Side-chain replacements in a minibinder against PduH

The starting design was a 66-residue minibinder that laid its first strand alongside a strand of its target, the PduH protein from Bacillales.

Target sequence: MKQSEVYVPIYVSDTVNQLLIKEICAGLEEEGVPYVCKHLAEETIRFTSLRVTIVVKRTNEIAIFHEKLPDRAYLIEKDLNGRKAGQNAARMVKGQPLVIEEE

Starting design: RRRLELLPINFENGLQVRVIVERDPKTGEIIRSFILNYPKSEIKKLSPEEFQDKIMRDIRETLAQQ

The two are predicted to dock like this:
């Protein structure tokens, strides 16, 4: 029986602050969603059975992708709020509304 | 800042998103929401950042009309 990949992959550029990555992971953990950090430069960006992928090209840009719209980020978090980004990625996995702030 | 909720409800041929503006504090039921539609052809014309900015601008403009 084939094993499904049950996690949100997080592809991280080598230049990104590790504290930001830890915050993204904390957001996912708070929502109970598993994740695996991967090196953006070493791997082709893929989707797992959870259908959500996070890509962090640089510290001020956290992009959250859904498998059904792979060419465009559904949400880009620019306020360096890694915890919120992780929470929203987890909510996307669960089919729950994402929380955003608008001025 | 205003707290809003975004629920993607359709990915066929683009993106359809329900924007939840207000919930009943007792029951959690949606009181006020609206739907934004983005055909795939429109999405393709925009960079990822431009698309995010467009979503936020459309939300802001729709709220201003209410």
């Amino acid at each position: 029986m084939k094993q499904s990949e049950v996690y949100v992959p997080i592809y991280v550029s080598d230049t990104v602050n590790q504290l930001l990555i830890k915050e993204i992971c904390a957001g996912l953990e708070e929502e109970g969603v598993p994740y695996v950090c991967k090196h953006l430069a070493e791997e082709t960006i893929r989707f797992t059975s959870l259908r959500v992928t996070i890509v962090v090209k640089r510290t001020n840009e956290i992009a959250i992708f859904h498998e059904k719209l792979p060419d465009r980020a559904y949400l880009i978090e620019k306020d360096l709020n890694g915890r919120k980004a992780g929470q929203n990625a987890a909510r996307m996995v669960k089919g729950q509304p994402l929380v955003i702030e608008e001025e | 800042r205003r707290r809003l909720e975004l629920l993607p409800i359709n990915f066929e041929n683009g993106l359809q998103v329900r924007v939840i503006v207000e919930r009943d504090p007792k029951t959690g039921e949606i009181i006020r929401s609206f739907i934004l539609n983005y055909p795939k052809s429109e999405i393709k014309k925009l960079s990822p950042e431009e698309f995010q900015d467009k979503i936020m601008r459309d939300i802001r403009e729709t709220l201003a009309q209410q």

All structures and effects described here came from computation, and none from experiment. Binder R2, L4 and L6 formed backbone hydrogen bonds with target E102, I100 and L98, respectively. The binder's first helix met the target loop around R72, while its second formed salt bridges to target K78 and E102. Each candidate was made from the baseline, the best design so far, and every replacement was in the binder.

The first candidate was R2K/F11H/K44W/L46W. R2 had paired with target E102, F11 had rested against target H66, K68 and L69, and the K44 and L46 backbones had hydrogen-bonded to target R72. Computed binding went down sharply. No reliable pose emerged to show which replacement was responsible.

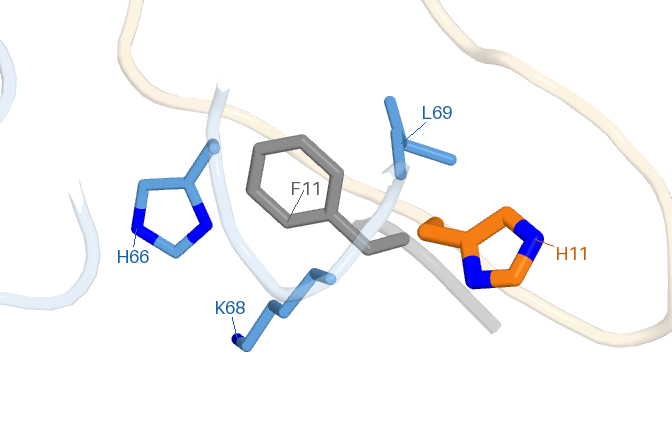
F11H beside target H66, K68 and L69, with the old side chain gray, the new one orange and target residues blue. Throughout, dashed lines are the polar contacts of just the one model drawn; the text follows the consensus of the predictions, so the two can differ.

R2N/L4Y/L6I/P8V altered the residues paired with the target strand, along with P8, which had touched target Y74. It was far inferior by the score and could not be placed with confidence. These replacements can all form backbone hydrogen bonds, so side-chain fit may have been the difficulty.

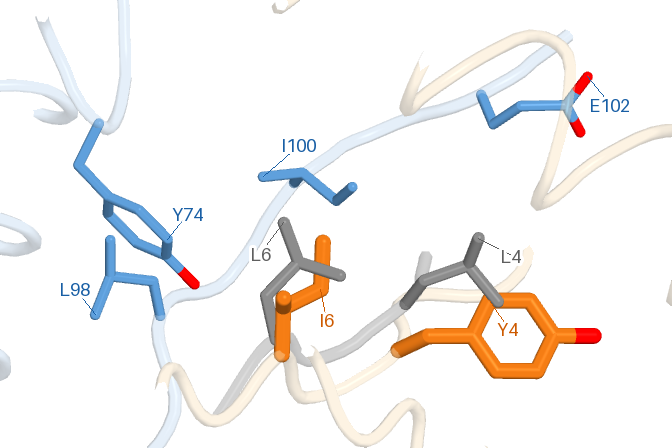
L4Y and L6I laid onto the earlier pose, near target L98, I100 and E102.

In R2P/L4E/L7S/I59V, the replaced R2 and L4 had paired with the target strand, L7 had contacted target P97, and I59 had grazed target I100. Computed binding fell steeply, leaving no dependable pose. Proline lacks the amide hydrogen used in strand pairing, and glutamate would sit near acidic target E102; either could have contributed.

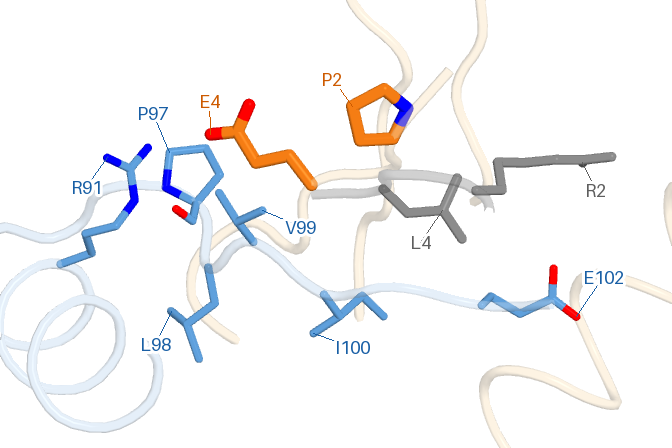
L4E and R2P overlaid on the earlier pose, with target I100 and E102.

Next came E5D/L6I/D53A/R60I. E5 had lain against target P97 and L6 against target I100, while D53 had skimmed target K78 and R60 had formed the salt bridge to target E102. The score put this candidate well below the baseline. Its placement was uncertain, though removing the bridging charge was one plausible cost.

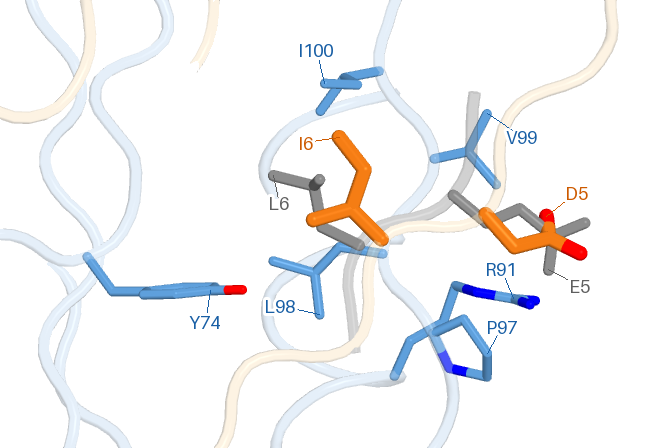
L6I and E5D on the earlier pose, beside target P97, L98 and I100.

Q52N shortened a second-helix side chain that had touched target L75. Computed binding was essentially unchanged, and the replacement was not kept. N52 contacted target I76 and hydrogen-bonded to its backbone. The pose also shifted, pairing binder R2 with target E103 instead of E102, so gains and losses may have cancelled.

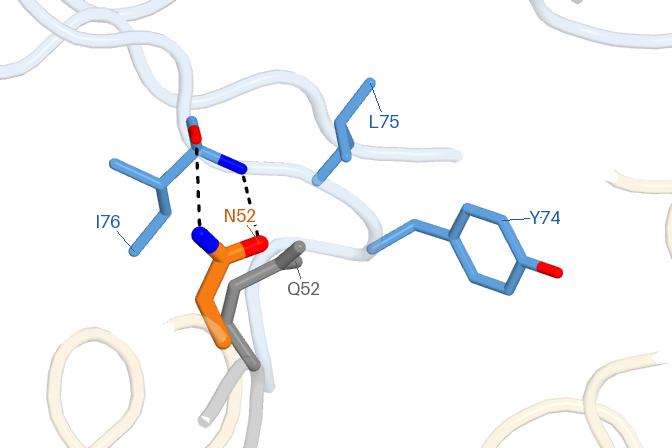
Q52N with target Y74, L75 and I76.

R1S removed the terminal arginine that had formed salt bridges with target E101 and E103. Computed binding dropped a long way, and no trustworthy pose remained. The starting design may have relied on this charge attraction to secure the end of its strand.

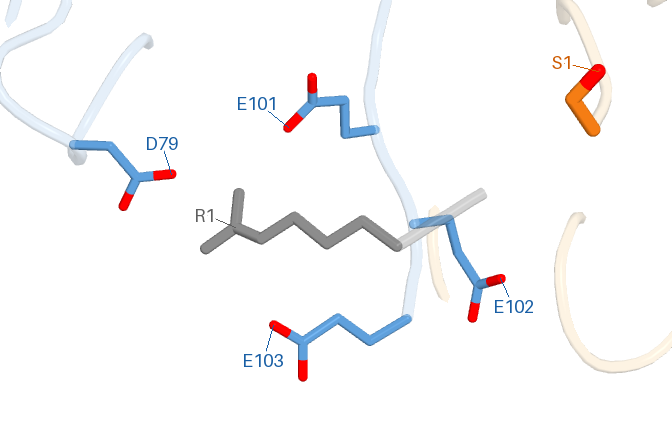
R1S laid onto the earlier pose, near target E101, E102 and E103.

E5A/L6K/L7F/F11L reworked the first strand, where E5 and L7 had met target P97, L6 had met target I100, and F11 had reached target H66, K68 and L69. The result was much inferior by the score. The pose was unresolved, but a lysine beside nonpolar I100 was a reasonable suspect.

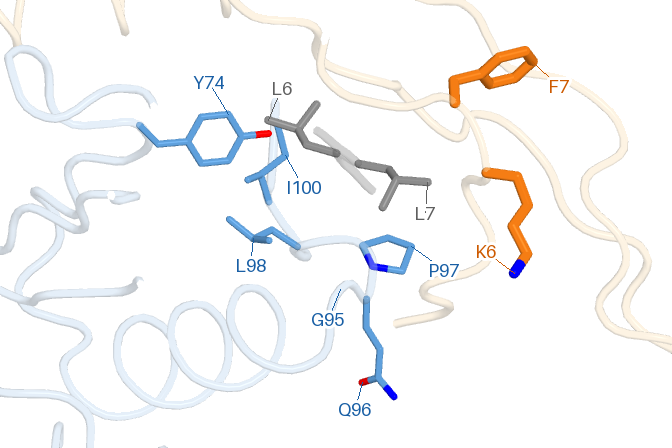
L7F and L6K overlaid on the earlier pose, with target P97, L98 and I100.

R2N/P48W/E49W/M56R changed strand-pairing R2 and three second-helix residues, which had contacted target R72, K78 and I100, respectively. Computed binding went far down, with no convincing placement. Losing the E49 salt bridge and bringing a charge toward I100 might both have hurt.

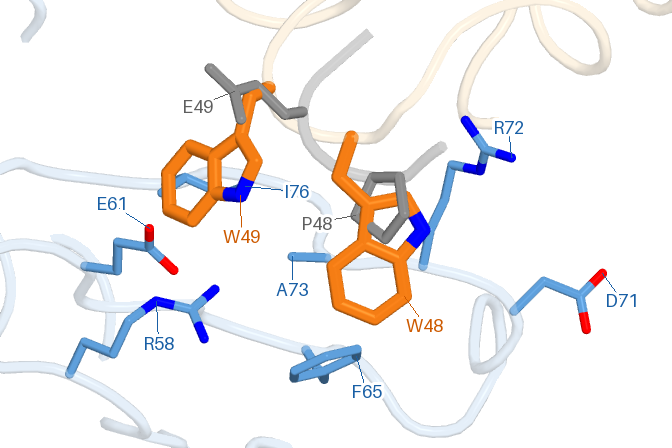
P48W and E49W with target F65, R72, A73 and I76.

E5H replaced only the glutamate lying against target P97. By the score it was markedly inferior, and its pose was uncertain. The negative charge may have suited nearby target R91, although the starting contacts did not explain so large a loss.

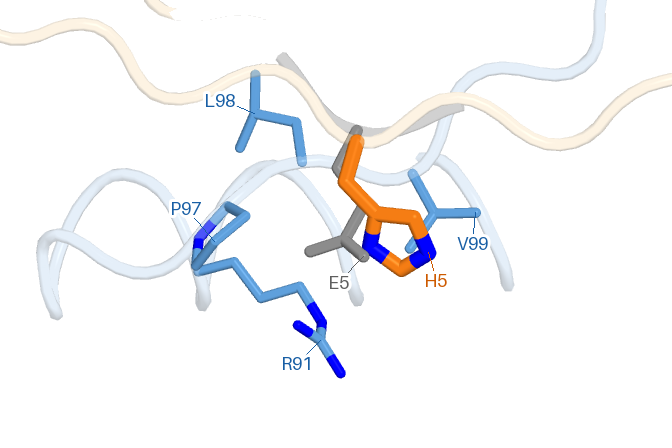
E5H near target R91, P97 and V99.

In L4Y/V17Y/I20V/K44Q, the original residues had touched target I100 and E102 (L4), Y74 (V17, faintly), P97 (I20) and R72 (the K44 backbone). A large fall in computed binding followed. No pose was reliable, so crowding by the tyrosines remained conjecture.

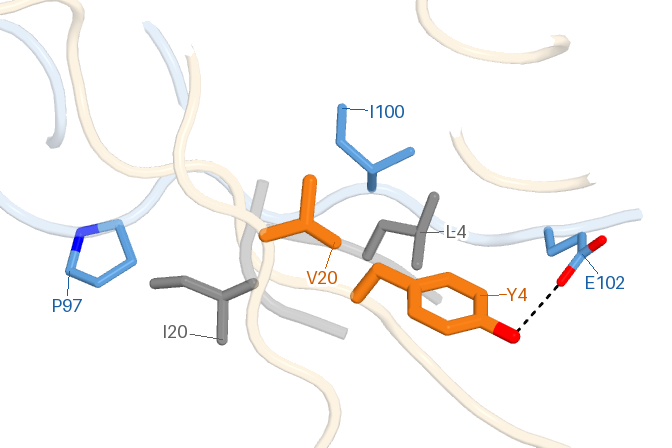
L4Y and I20V with target P97, I100 and E102.

L4F/F11I/K44R/L63Y again changed L4 by target I100, F11 by target L69 and K44 by target R72, together with L63, which had brushed target E102. It proved far inferior by the score and lacked a credible pose, so the starting design remained the baseline. An aromatic ring may fit poorly at position 4, but none was tested alone.

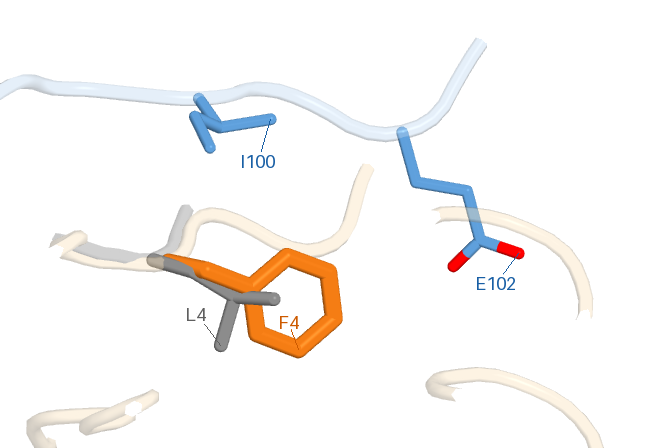
L4F beside target I100 and E102.

P8L/F11K/V17I/K44E followed. P8 and, marginally, V17 had touched target Y74, F11 had covered target H66, K68 and L69, and the K44 backbone had bonded to target R72. Computed binding went up, and all four replacements entered the baseline. L8 nestled against target L69, Y74 and L98, while unchanged binder N10 gained contact with L69 and a hydrogen bond to the K68 backbone. K11 and I17 made no lasting target contact, and E44 only grazed R72. Leucine's broader nonpolar contact was a plausible explanation, though the credit could not be divided.

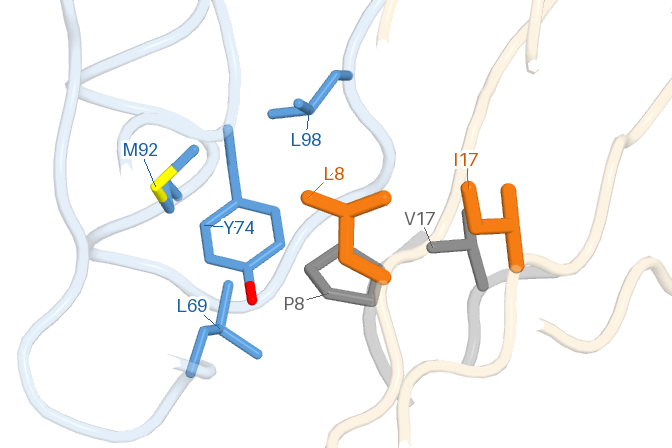
P8L and V17I with target L69, Y74, M92 and L98.

R2H/R3L/P48W/F51W was built on this new baseline. There R2 had paired with target E102, R3 had touched target V99 close to the like-charged R91, P48 had met target A73 and I76, and F51 had skimmed target Y74. Computed binding went down heavily. Yet H2 kept the backbone bond, L3 touched target V99 and E101, W48 spread as far as target K57, A63 and F65, and W51 met target R72. These contacts did not explain the loss: touching more of the target was no guarantee of improvement.

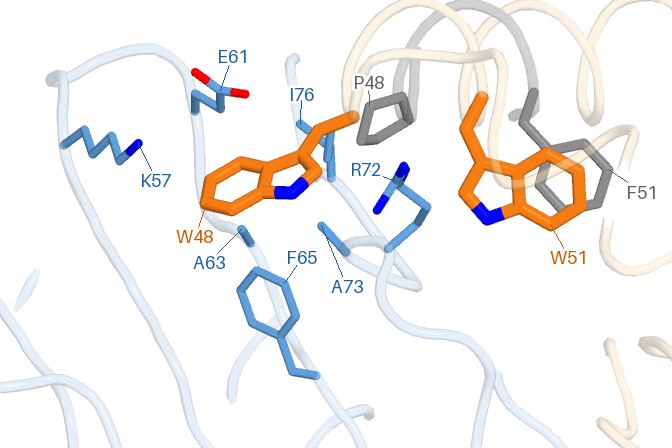
P48W and F51W among target K57, A63, F65, R72, A73 and I76.

R1S was then applied to the same baseline, where R1 had formed a salt bridge with target E101. Computed binding stayed about level, and the arginine was retained. S1 hydrogen-bonded to E101. The contrast with the earlier R1S suggested that an interface better supported elsewhere depended less on its terminal charge.

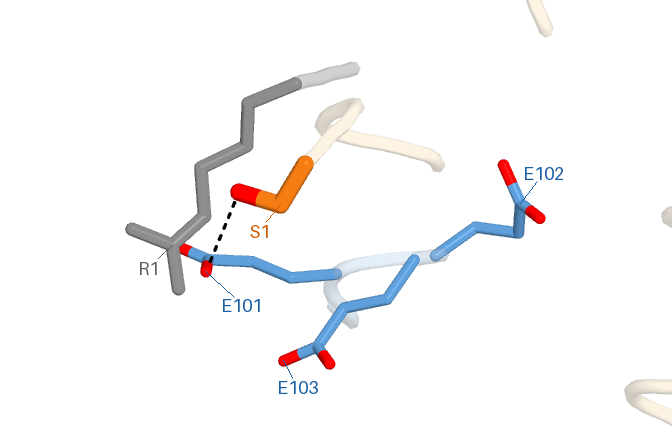
R1S with target E101, E102 and E103.

L6K changed just the leucine that had paired with target L98 and leaned on I100. This candidate was greatly inferior by the score. K6 kept both contacts, but binder R1 lost its salt bridge to target E101, and R2 its backbone bond to target E102. A charge in this nonpolar spot probably unsettled the end of the strand.

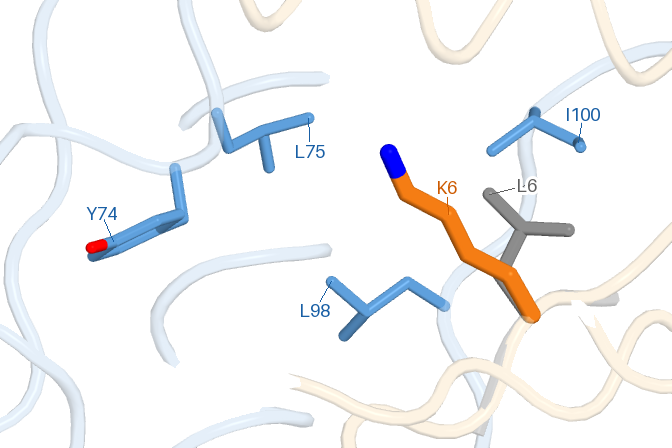
L6K beside target Y74, L75, L98 and I100.

In L6Y/L8Y/R23I/P48N, the two leucines had between them covered target L69, Y74, L98 and I100, R23 had brushed target P97, and P48 had met target A73 and I76. Computed binding sank far below the baseline, with no dependable pose. The tyrosines may have been too bulky for sites that accommodated leucine.

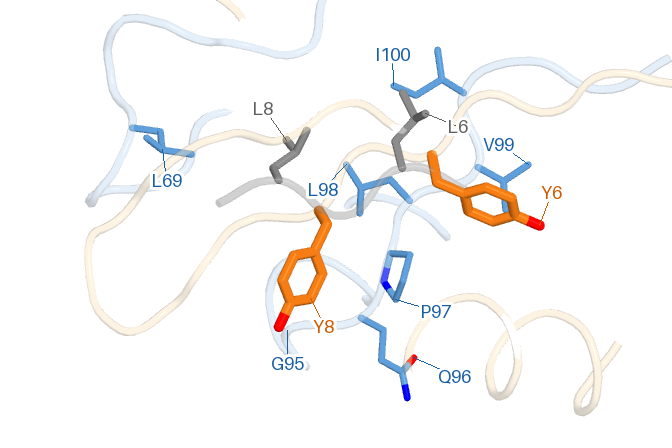
L6Y and L8Y with target L69, P97, L98 and I100.

N10F replaced the asparagine that had touched target L69 and hydrogen-bonded to the K68 backbone. It was superior by the score and became the baseline. F10 lay against target H66, K68 and L69, the patch once covered by binder F11. Binder L15, K40 and P48 gained contacts with target L69, P70 and Y74, respectively, while binder L8 left L69 and L15 left Y74. The ring's broad surface, with these adjustments, apparently outweighed the lost hydrogen bond.

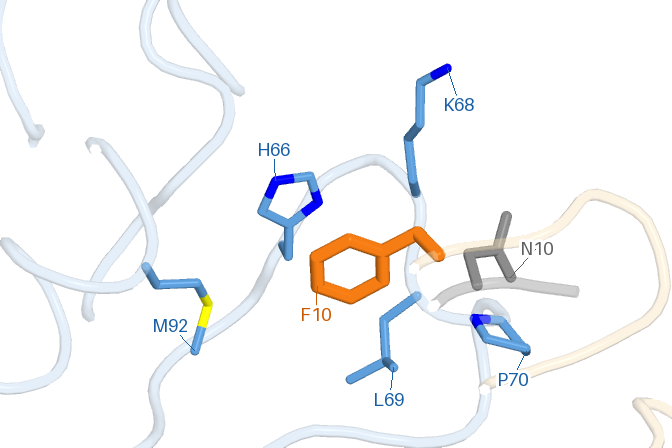
N10F beside target H66, K68, L69 and P70.

The best design overall thus carried P8L/N10F/F11K/V17I/K44E. It was far superior to the start by the score, and its interface was predicted with confidence.

Final design: RRRLELLLIFKENGLQIRVIVERDPKTGEIIRSFILNYPKSEIEKLSPEEFQDKIMRDIRETLAQQ

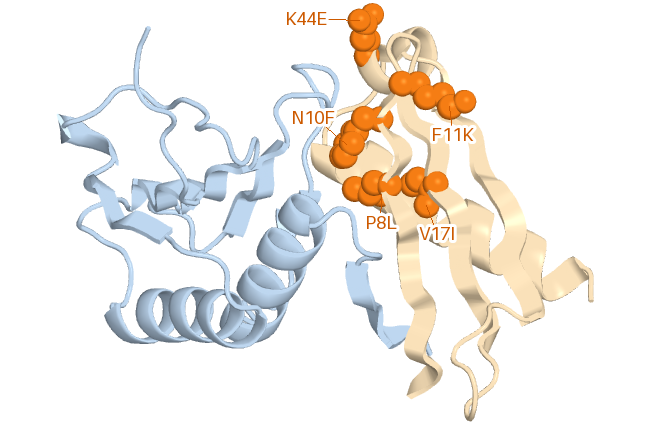
The final complex, with the target pale blue, the binder pale orange and side chains differing from the start as orange spheres.

Against this target, the predictions favored a binder strand paired through positions 2, 4 and 6 with target E102, I100 and L98. Along it they favored leucines at 4 and 6 against target I100, glutamate at 5 and leucine at 7 by target P97, leucine at 8 by target L98, and phenylalanine at 10 over target H66, K68 and L69. Single replacements supported the choices at 5, 6 and 10; the others were less certain. The second helix supplied compact P48 at target Y74, an amide at 52 for the target I76 backbone, nonpolar M56 at target I100, and D53 and R60 as charge partners for target K78 and E102.

The predictions disfavored lysine at 6 and histidine at 5. Aromatic residues at 4, tyrosines at 6 and 8, and tryptophan at 48 also looked worth avoiding, although each was seen only alongside other replacements.